User: How can a nanobody grip a site that mixes exposed strand backbone, greasy helix side chains and scattered charges? The target is a type II toxin-antitoxin system RelE/ParE family toxin from Chitinophagaceae.

Target: MPKYFITKKAVEDLTAIWEYTFETWSERQADKYYAMLAATFEQILEHPEMGKKYPEVDAGLMGLRVGKHIVFYRMMPANDIEVIRILHQSMDLKSRMEE

Starting nanobody: EVQLVESGGGLVQPGGSLRLSCAASGRTFSIAGQAWFRQAPGQEREFVAGINTKGSMQLYADSVRGRFTNSRDNSKNTLYLQMNSLRAEDTAVYYCAAIRSFFLLNLIIAGEQDYWGQGTLVTVSS

A model of the two together, with the target as the first chain:
Amino acid sequence: MPKYFITKKAVEDLTAIWEYTFETWSERQADKYYAMLAATFEQILEHPEMGKKYPEVDAGLMGLRVGKHIVFYRMMPANDIEVIRILHQSMDLKSRMEE
Amino acid sequence: EVQLVESGGGLVQPGGSLRLSCAASGRTFSIAGQAWFRQAPGQEREFVAGINTKGSMQLYADSVRGRFTNSRDNSKNTLYLQMNSLRAEDTAVYYCAAIRSFFLLNLIIAGEQDYWGQGTLVTVSS
Repeated sequence: MPKYFITKKAVEDLTAIWEYTFETWSERQADKYYAMLAATFEQILEHPEMGKKYPEVDAGLMGLRVGKHIVFYRMMPANDIEVIRILHQSMDLKSRMEE
Repeated sequence: EVQLVESGGGLVQPGGSLRLSCAASGRTFSIAGQAWFRQAPGQEREFVAGINTKGSMQLYADSVRGRFTNSRDNSKNTLYLQMNSLRAEDTAVYYCAAIRSFFLLNLIIAGEQDYWGQGTLVTVSS
């Protein structure tokens, strides 16, 4: 059964998104947006080719737009994936990826 | 209410392997994820590995990535931690934890989990 691995940086991204949404709208909206992002990880696992290629940022990098964010990932052996970052669509992607 | 019981700890030489088990009982249908934590003498409890109930999500502390593998047997409600290439630094009491809601940060922060086991001691020494 394929698995997805999450980097520590991606966990930090997700946490920051939850905290921002909580402070801006509500706990209910923050939980809802979190659930949507987490469900996307499962969708990527089932269909890893559905994302868009981002070779200008890094070779082999894929991204799938979810709400206002892009979930960045790489495909791994055995149909596994690794979630690398979750960045706002308005960010300087190359700069943020190198952090 | 969920109860967690760890087992499989013991004394092992550097480079050796151990397999820890965490048997869950009670209202296990309400658990969204489980994790392993460890606490060495004089140190704060630290995150080791996390897994969601489905078994599809994997998160590892950098210090154990590539050496430790998390897995679940859903038919037995049992979480396993396979620990290979053990080092003296891995000596600690290992705890199993369960979380009712799935927040990845909550899997990392030791004090945020809903349910804890009593721990099993792993000693890596010649």

Model: It has to pair with that backbone and cover the nonpolar patches without stranding a charge. The binder starts with CDR2 along a target strand and CDR3 against target helices. All structures and binding effects here are computed, not measured. Numbering is sequential along each chain, with no antibody scheme.

User: As a first step, does Q58R+L59A+F102W leave binding intact?

Model: No, predicted binding is badly impaired, and no reliable pose emerges. In CDR2, Gln58 lies against the target's Lys3 and Phe5 and makes backbone hydrogen bonds with its Tyr4 and Ile6, while Leu59 covers its Ile6 and Val11. In CDR3, Phe102 touches the target's Tyr34. Any of the three substitutions could be responsible, and none is kept.

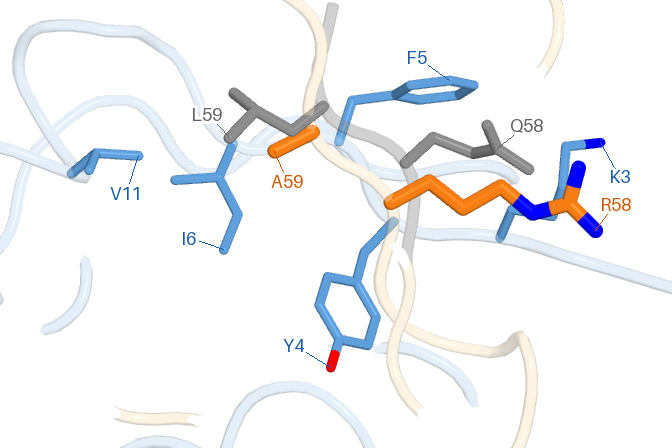
Q58R and L59A beside target Lys3, Phe5, Ile6 and Val11, with old side chains gray, new ones orange and target residues blue. In every panel, a dashed line is a polar contact in that particular model; a bond that most other predictions lack is treated as absent in the text.

User: Predict the effect of L104D on complex formation.

Model: It is predicted to be strongly disfavored, leaving the pose uncertain. Leu104 in CDR3 rests on the target's Val11, and its backbone hydrogen-bonds to the target's Tyr34. Aspartate probably gives up that nonpolar contact and puts a charge where it is poorly solvated.

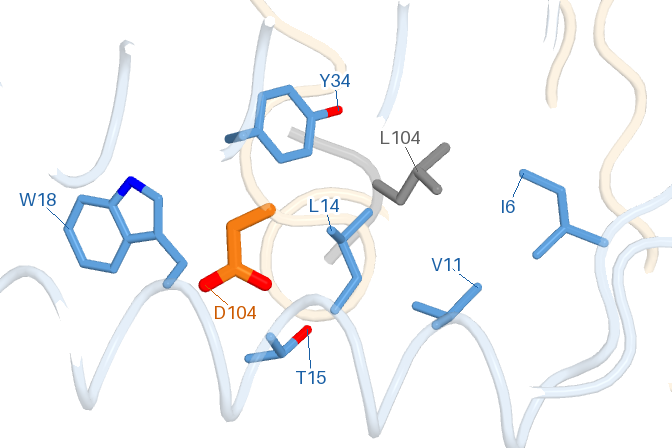
L104D, overlaid on the earlier pose, near target Val11, Leu14, Trp18 and Tyr34.

User: Does G111E bind more tightly or more loosely than the running best?

Model: More loosely, by prediction. Neither glycine nor glutamate at this CDR3 position keeps a contact with the target, so contacts don't explain it. The loop may need glycine's backbone freedom.

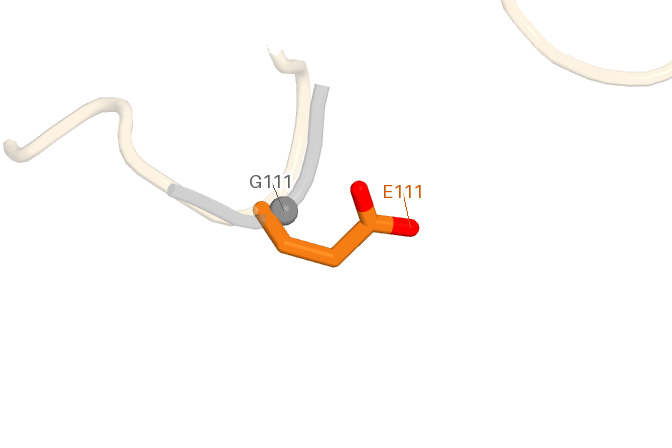
G111E, with no target residue close enough to draw.

User: How does S56D change affinity?

Model: It is expected to lower it sharply, and the binder cannot be placed reliably. Ser56 in CDR2 pairs its backbone with the target's Tyr4 and hydrogen-bonds to the target's Glu42. Aspartate would put one carboxylate beside another, so repulsion is a likely cause.

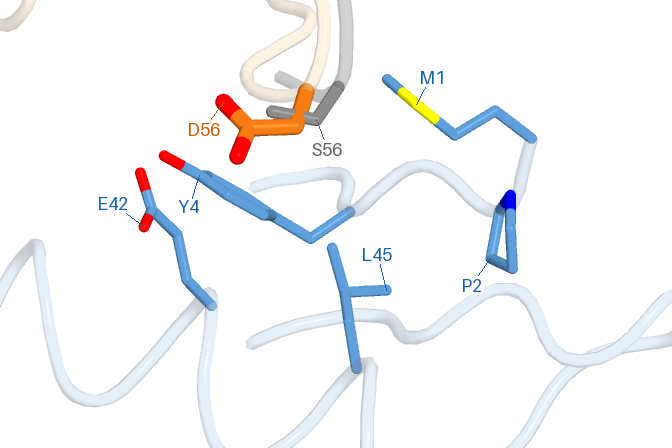
S56D near target Tyr4, Glu42 and Leu45.

User: True or false: F102L makes a weaker binder.

Model: True, it is predicted to be weaker. The binder's Phe102 packs against the target's Tyr34, whereas leucine holds no lasting contact. Losing the ring contact may matter in this design, though the loop could also be shifting.

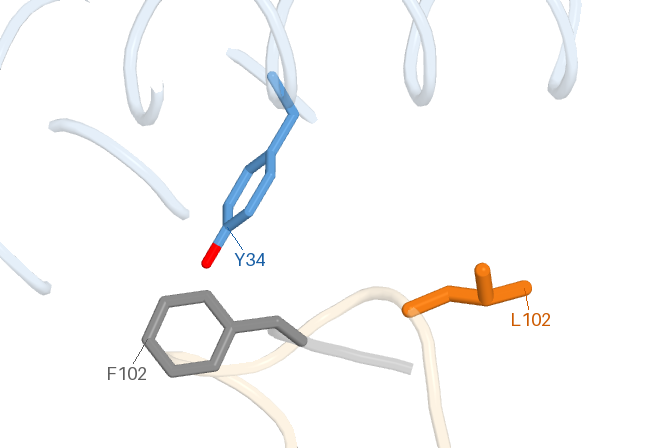
F102L beside target Tyr34.

User: Does binding survive S56I+M57R+Q58L?

Model: No, it falls steeply in the prediction, with no dependable pose. This step alters three consecutive CDR2 residues along the target strand. Met57 lies on the target's Tyr4 and Ile6, a nonpolar patch that may suit arginine poorly, but the substitutions cannot be judged separately.

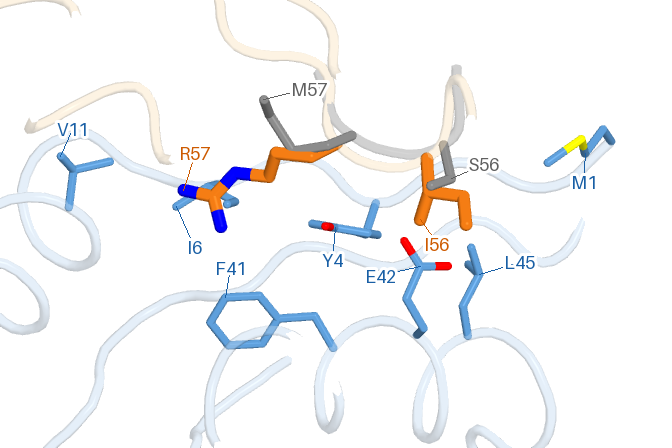
S56I and M57R, overlaid on the earlier pose, near target Tyr4, Ile6, Phe41 and Glu42.

User: What does G55W do to complex formation?

Model: The complex is predicted to be heavily disfavored, and its arrangement becomes unclear. Gly55 in CDR2 only grazes the target's Lys3, so there is little direct contact to lose. More likely, tryptophan is too bulky here, or the loop needs a backbone shape that glycine allows.

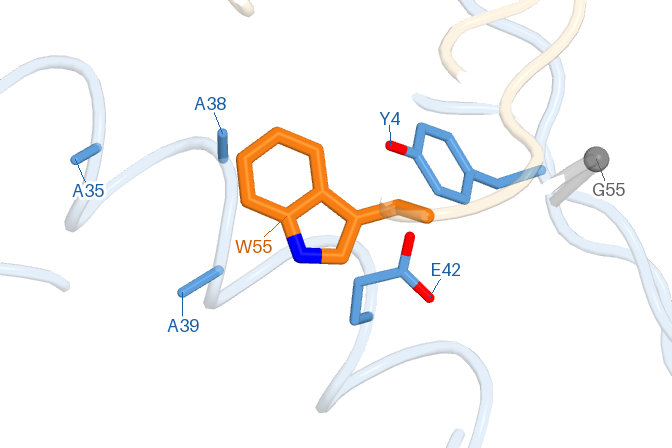
G55W, overlaid on the earlier pose, near target Tyr4, Ala35, Ala38 and Glu42.

User: Is L59S tighter or looser than the running best?

Model: Much looser, as modelled, with no settled pose. The binder's Leu59 spans Ile6 on the target strand and Val11 on a target helix. Small, polar serine presumably cannot cover both.

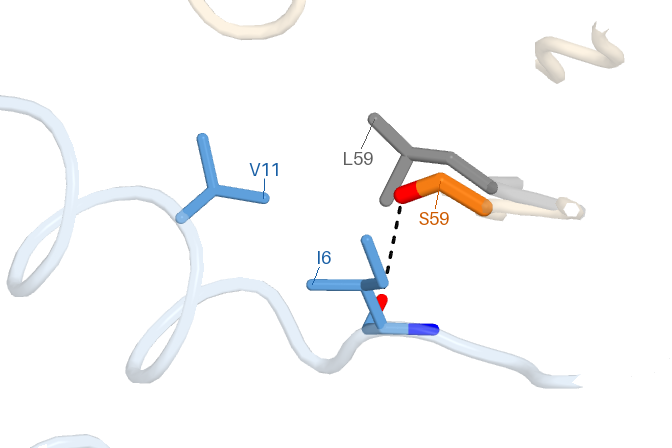
L59S beside target Ile6 and Val11.

User: What happens to affinity with S56W?

Model: Predicted affinity drops a long way, and the pose becomes unreliable. Tryptophan replaces a small binder residue that hydrogen-bonds to the target's Tyr4 and Glu42. Its rigid double ring may not fit without disturbing the backbone pairing.

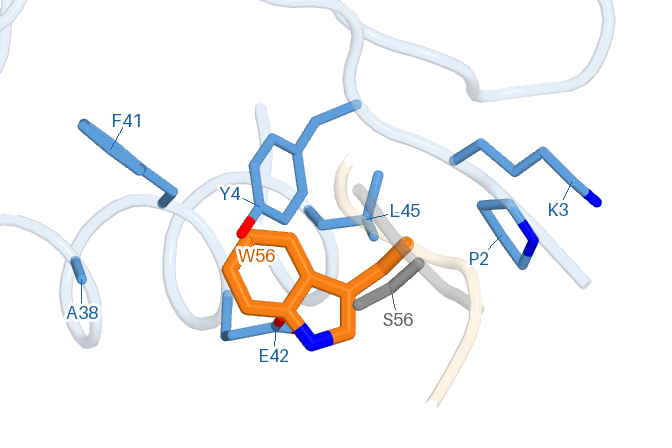
S56W, overlaid on the earlier pose, near target Tyr4, Phe41, Glu42 and Leu45.

User: True or false: L59E weakens binding.

Model: True, and the predicted loss is large, with no trustworthy pose. Glutamate is longer than serine but brings a charge to the target's Ile6 and Val11. Together, the two substitutions suggest that binder position 59 needs nonpolar bulk.

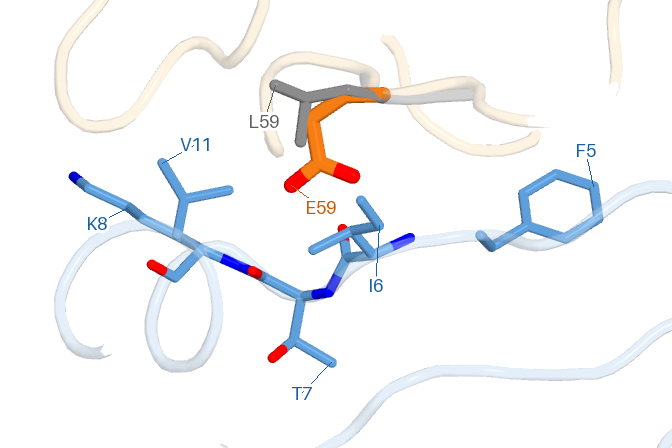
L59E, overlaid on the earlier pose, near target Ile6, Lys8 and Val11.

User: Does F102W alone leave binding intact?

Model: No, computed binding is severely impaired, with no clear placement. Tryptophan is aromatic like the phenylalanine that meets the target's Tyr34, but its larger ring may crowd that contact or distort CDR3. It could account for the first step's result by itself, although that doesn't clear the other two substitutions. The starting design is still the running best.

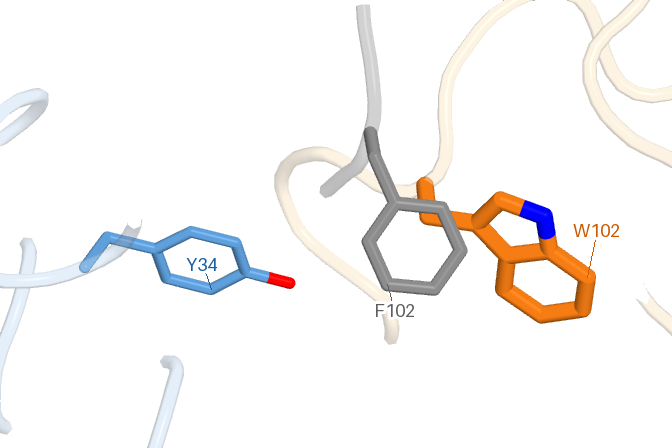
F102W beside target Tyr34.

User: Predict the effect of S56L+Q58L+I99T on complex formation.

Model: It is predicted to be favored, and this becomes the running best. Leu56 keeps the backbone bond to the target's Tyr4 and packs against its Glu42 in place of serine's hydrogen bond, so that bond is dispensable here. Leu58 retains glutamine's backbone bonds and its contacts with the target's Lys3 and Phe5. Position 99 in CDR3 has no stable target contact before or after, while the binder's Leu105 gains one with the target's Val11. More nonpolar packing along the strand is a plausible explanation, but no single substitution can take the credit.

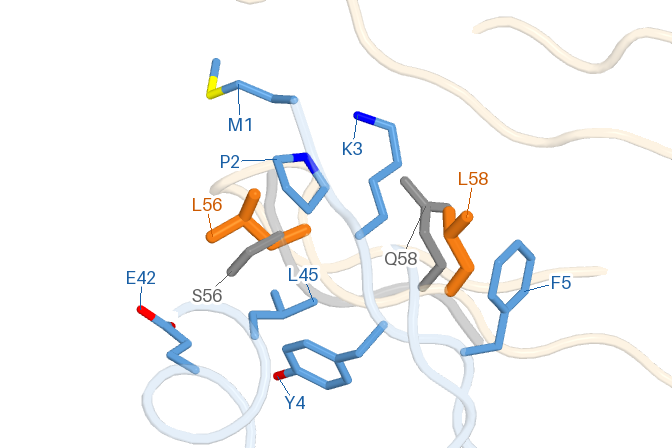
S56L and Q58L near target Met1, Lys3, Tyr4, Phe5 and Glu42.

User: Does adding L105R make binding tighter or looser?

Model: Tighter, the prediction says, so it is carried forward. Leu105 in CDR3 touches the target's Val11 and Thr15, and arginine keeps only Thr15. No new salt bridge appears, so the contacts don't explain the gain. Arginine may lay its carbon chain on the threonine while its charge stays in water.

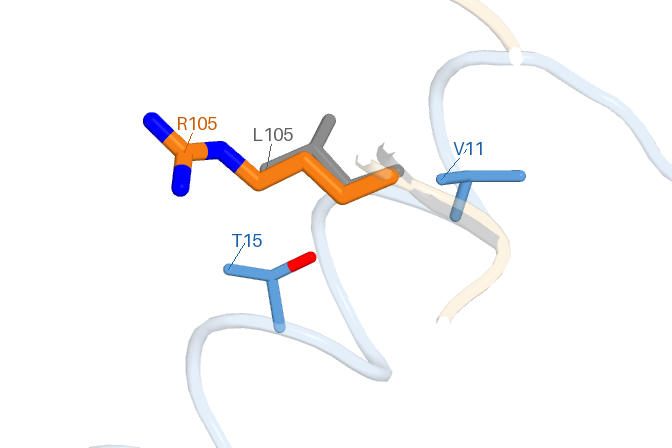
L105R beside target Val11 and Thr15.

User: How does I108L change affinity?

Model: It is expected to raise it, and joins the running best. Ile108 in CDR3 touched the target's Val11 at the start but by now has no steady contact. Leucine packs against the target's Lys8. Moving the branch one carbon outward probably helps it reach the nonpolar stem of that lysine.

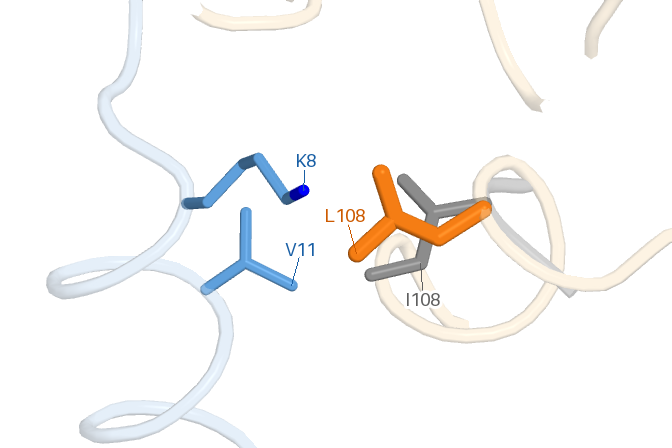
I108L beside target Lys8 and Val11.

User: True or false: F102S makes a weaker binder.

Model: False, predicted binding barely shifts, and the running best keeps phenylalanine. In this design Phe102 only brushes the target's Tyr34, as does serine. Leucine and tryptophan were tried when that contact was firmer, so the position's importance may depend on the rest of the binder.

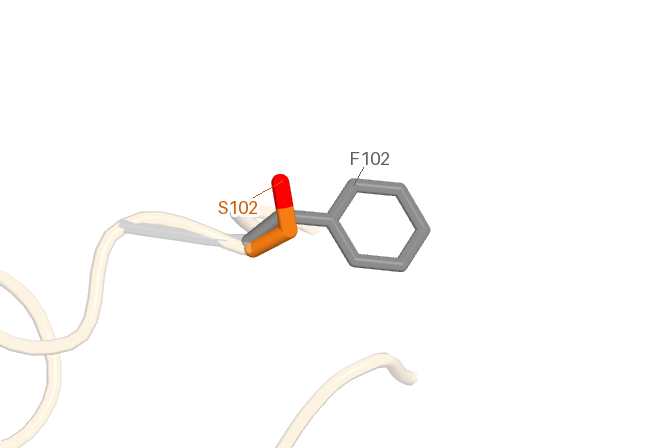
F102S, with no target residue near enough to show.

User: Does A32K+R100E+E112G leave binding intact?

Model: Yes, it is essentially untouched in the prediction, and the running best stands. Position 32 in CDR1 and positions 100 and 112 in CDR3 make no sustained target contact before or after, which may be why their charges can change together. The binder's Leu108 picks up the target's Val11, without a clear predicted benefit.

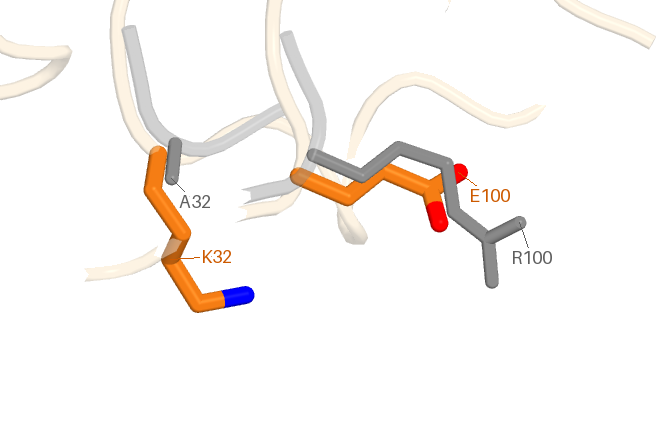
A32K and R100E, with no target residue within drawing range.

User: What does K54M+L58D+L59T do to complex formation?

Model: It is predicted to be strongly disfavored, with no convincing pose, so this step is set aside. Methionine cannot make Lys54's salt bridge to the target's Glu42. Aspartate puts a charge where Leu58 covers the target's Lys3 and Phe5, and threonine shortens the side chain that reaches its Ile6, Lys8 and Val11. The threonine fits the earlier pattern at position 59, but blame cannot be apportioned.

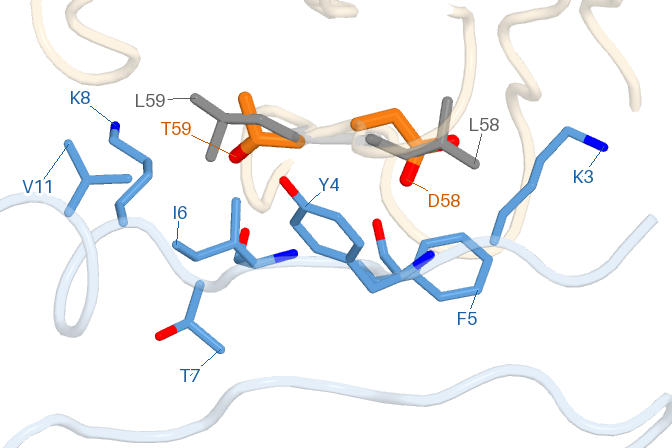
L58D and L59T, overlaid on the earlier pose, near target Lys3, Phe5, Ile6, Lys8 and Val11.

User: Which design is best overall, and what does this target want?

Model: The best carries S56L+Q58L+I99T+L105R+I108L. It has a confidently modelled interface and is predicted to bind far better than the starting nanobody.

Final nanobody: EVQLVESGGGLVQPGGSLRLSCAASGRTFSIAGQAWFRQAPGQEREFVAGINTKGLMLLYADSVRGRFTNSRDNSKNTLYLQMNSLRAEDTAVYYCAATRSFFLRNLLIAGEQDYWGQGTLVTVSS

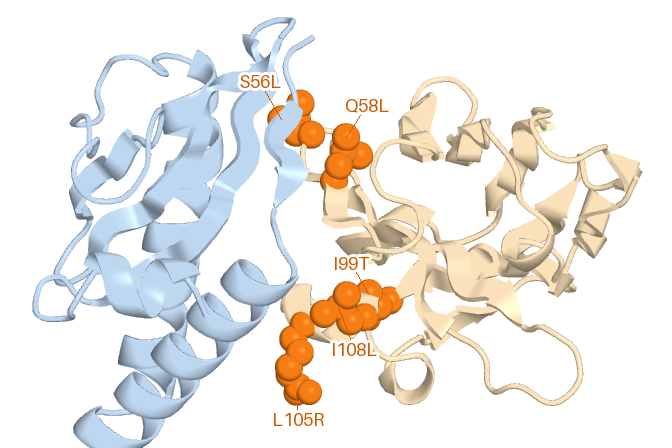
The whole final complex, with the target pale blue, the binder pale orange and side chains that differ from the start as orange spheres.

The predictions favor a CDR2 that pairs its backbone with the target's Tyr4 and Ile6 through positions 56 and 58, backed by nonpolar side chains. Leu56 meets the target's Met1 and Glu42, Met57 its Tyr4 and Ile6, Leu58 its Lys3 and Phe5, and Leu59 its Ile6, Lys8 and Val11. Framework Tyr60 adds to the cover on the target's Phe5. Salt bridges run from binder Lys54 to target Glu42 and from binder Arg65 to target Glu82, though neither was tested alone.

In CDR3, they favor Leu104 on the target's Val11, Arg105 on its Thr15 and Leu108 on its Lys8. Phe103, never varied, rests on the target's Trp18 and Tyr34. Position 102 tolerates serine once its ring contact has faded.

They disfavor acidic residues at binder positions 56, 59 and 104, serine at 59, tryptophan at 55, 56 or 102, leucine at 102 in the starting design, and glutamate in place of Gly111.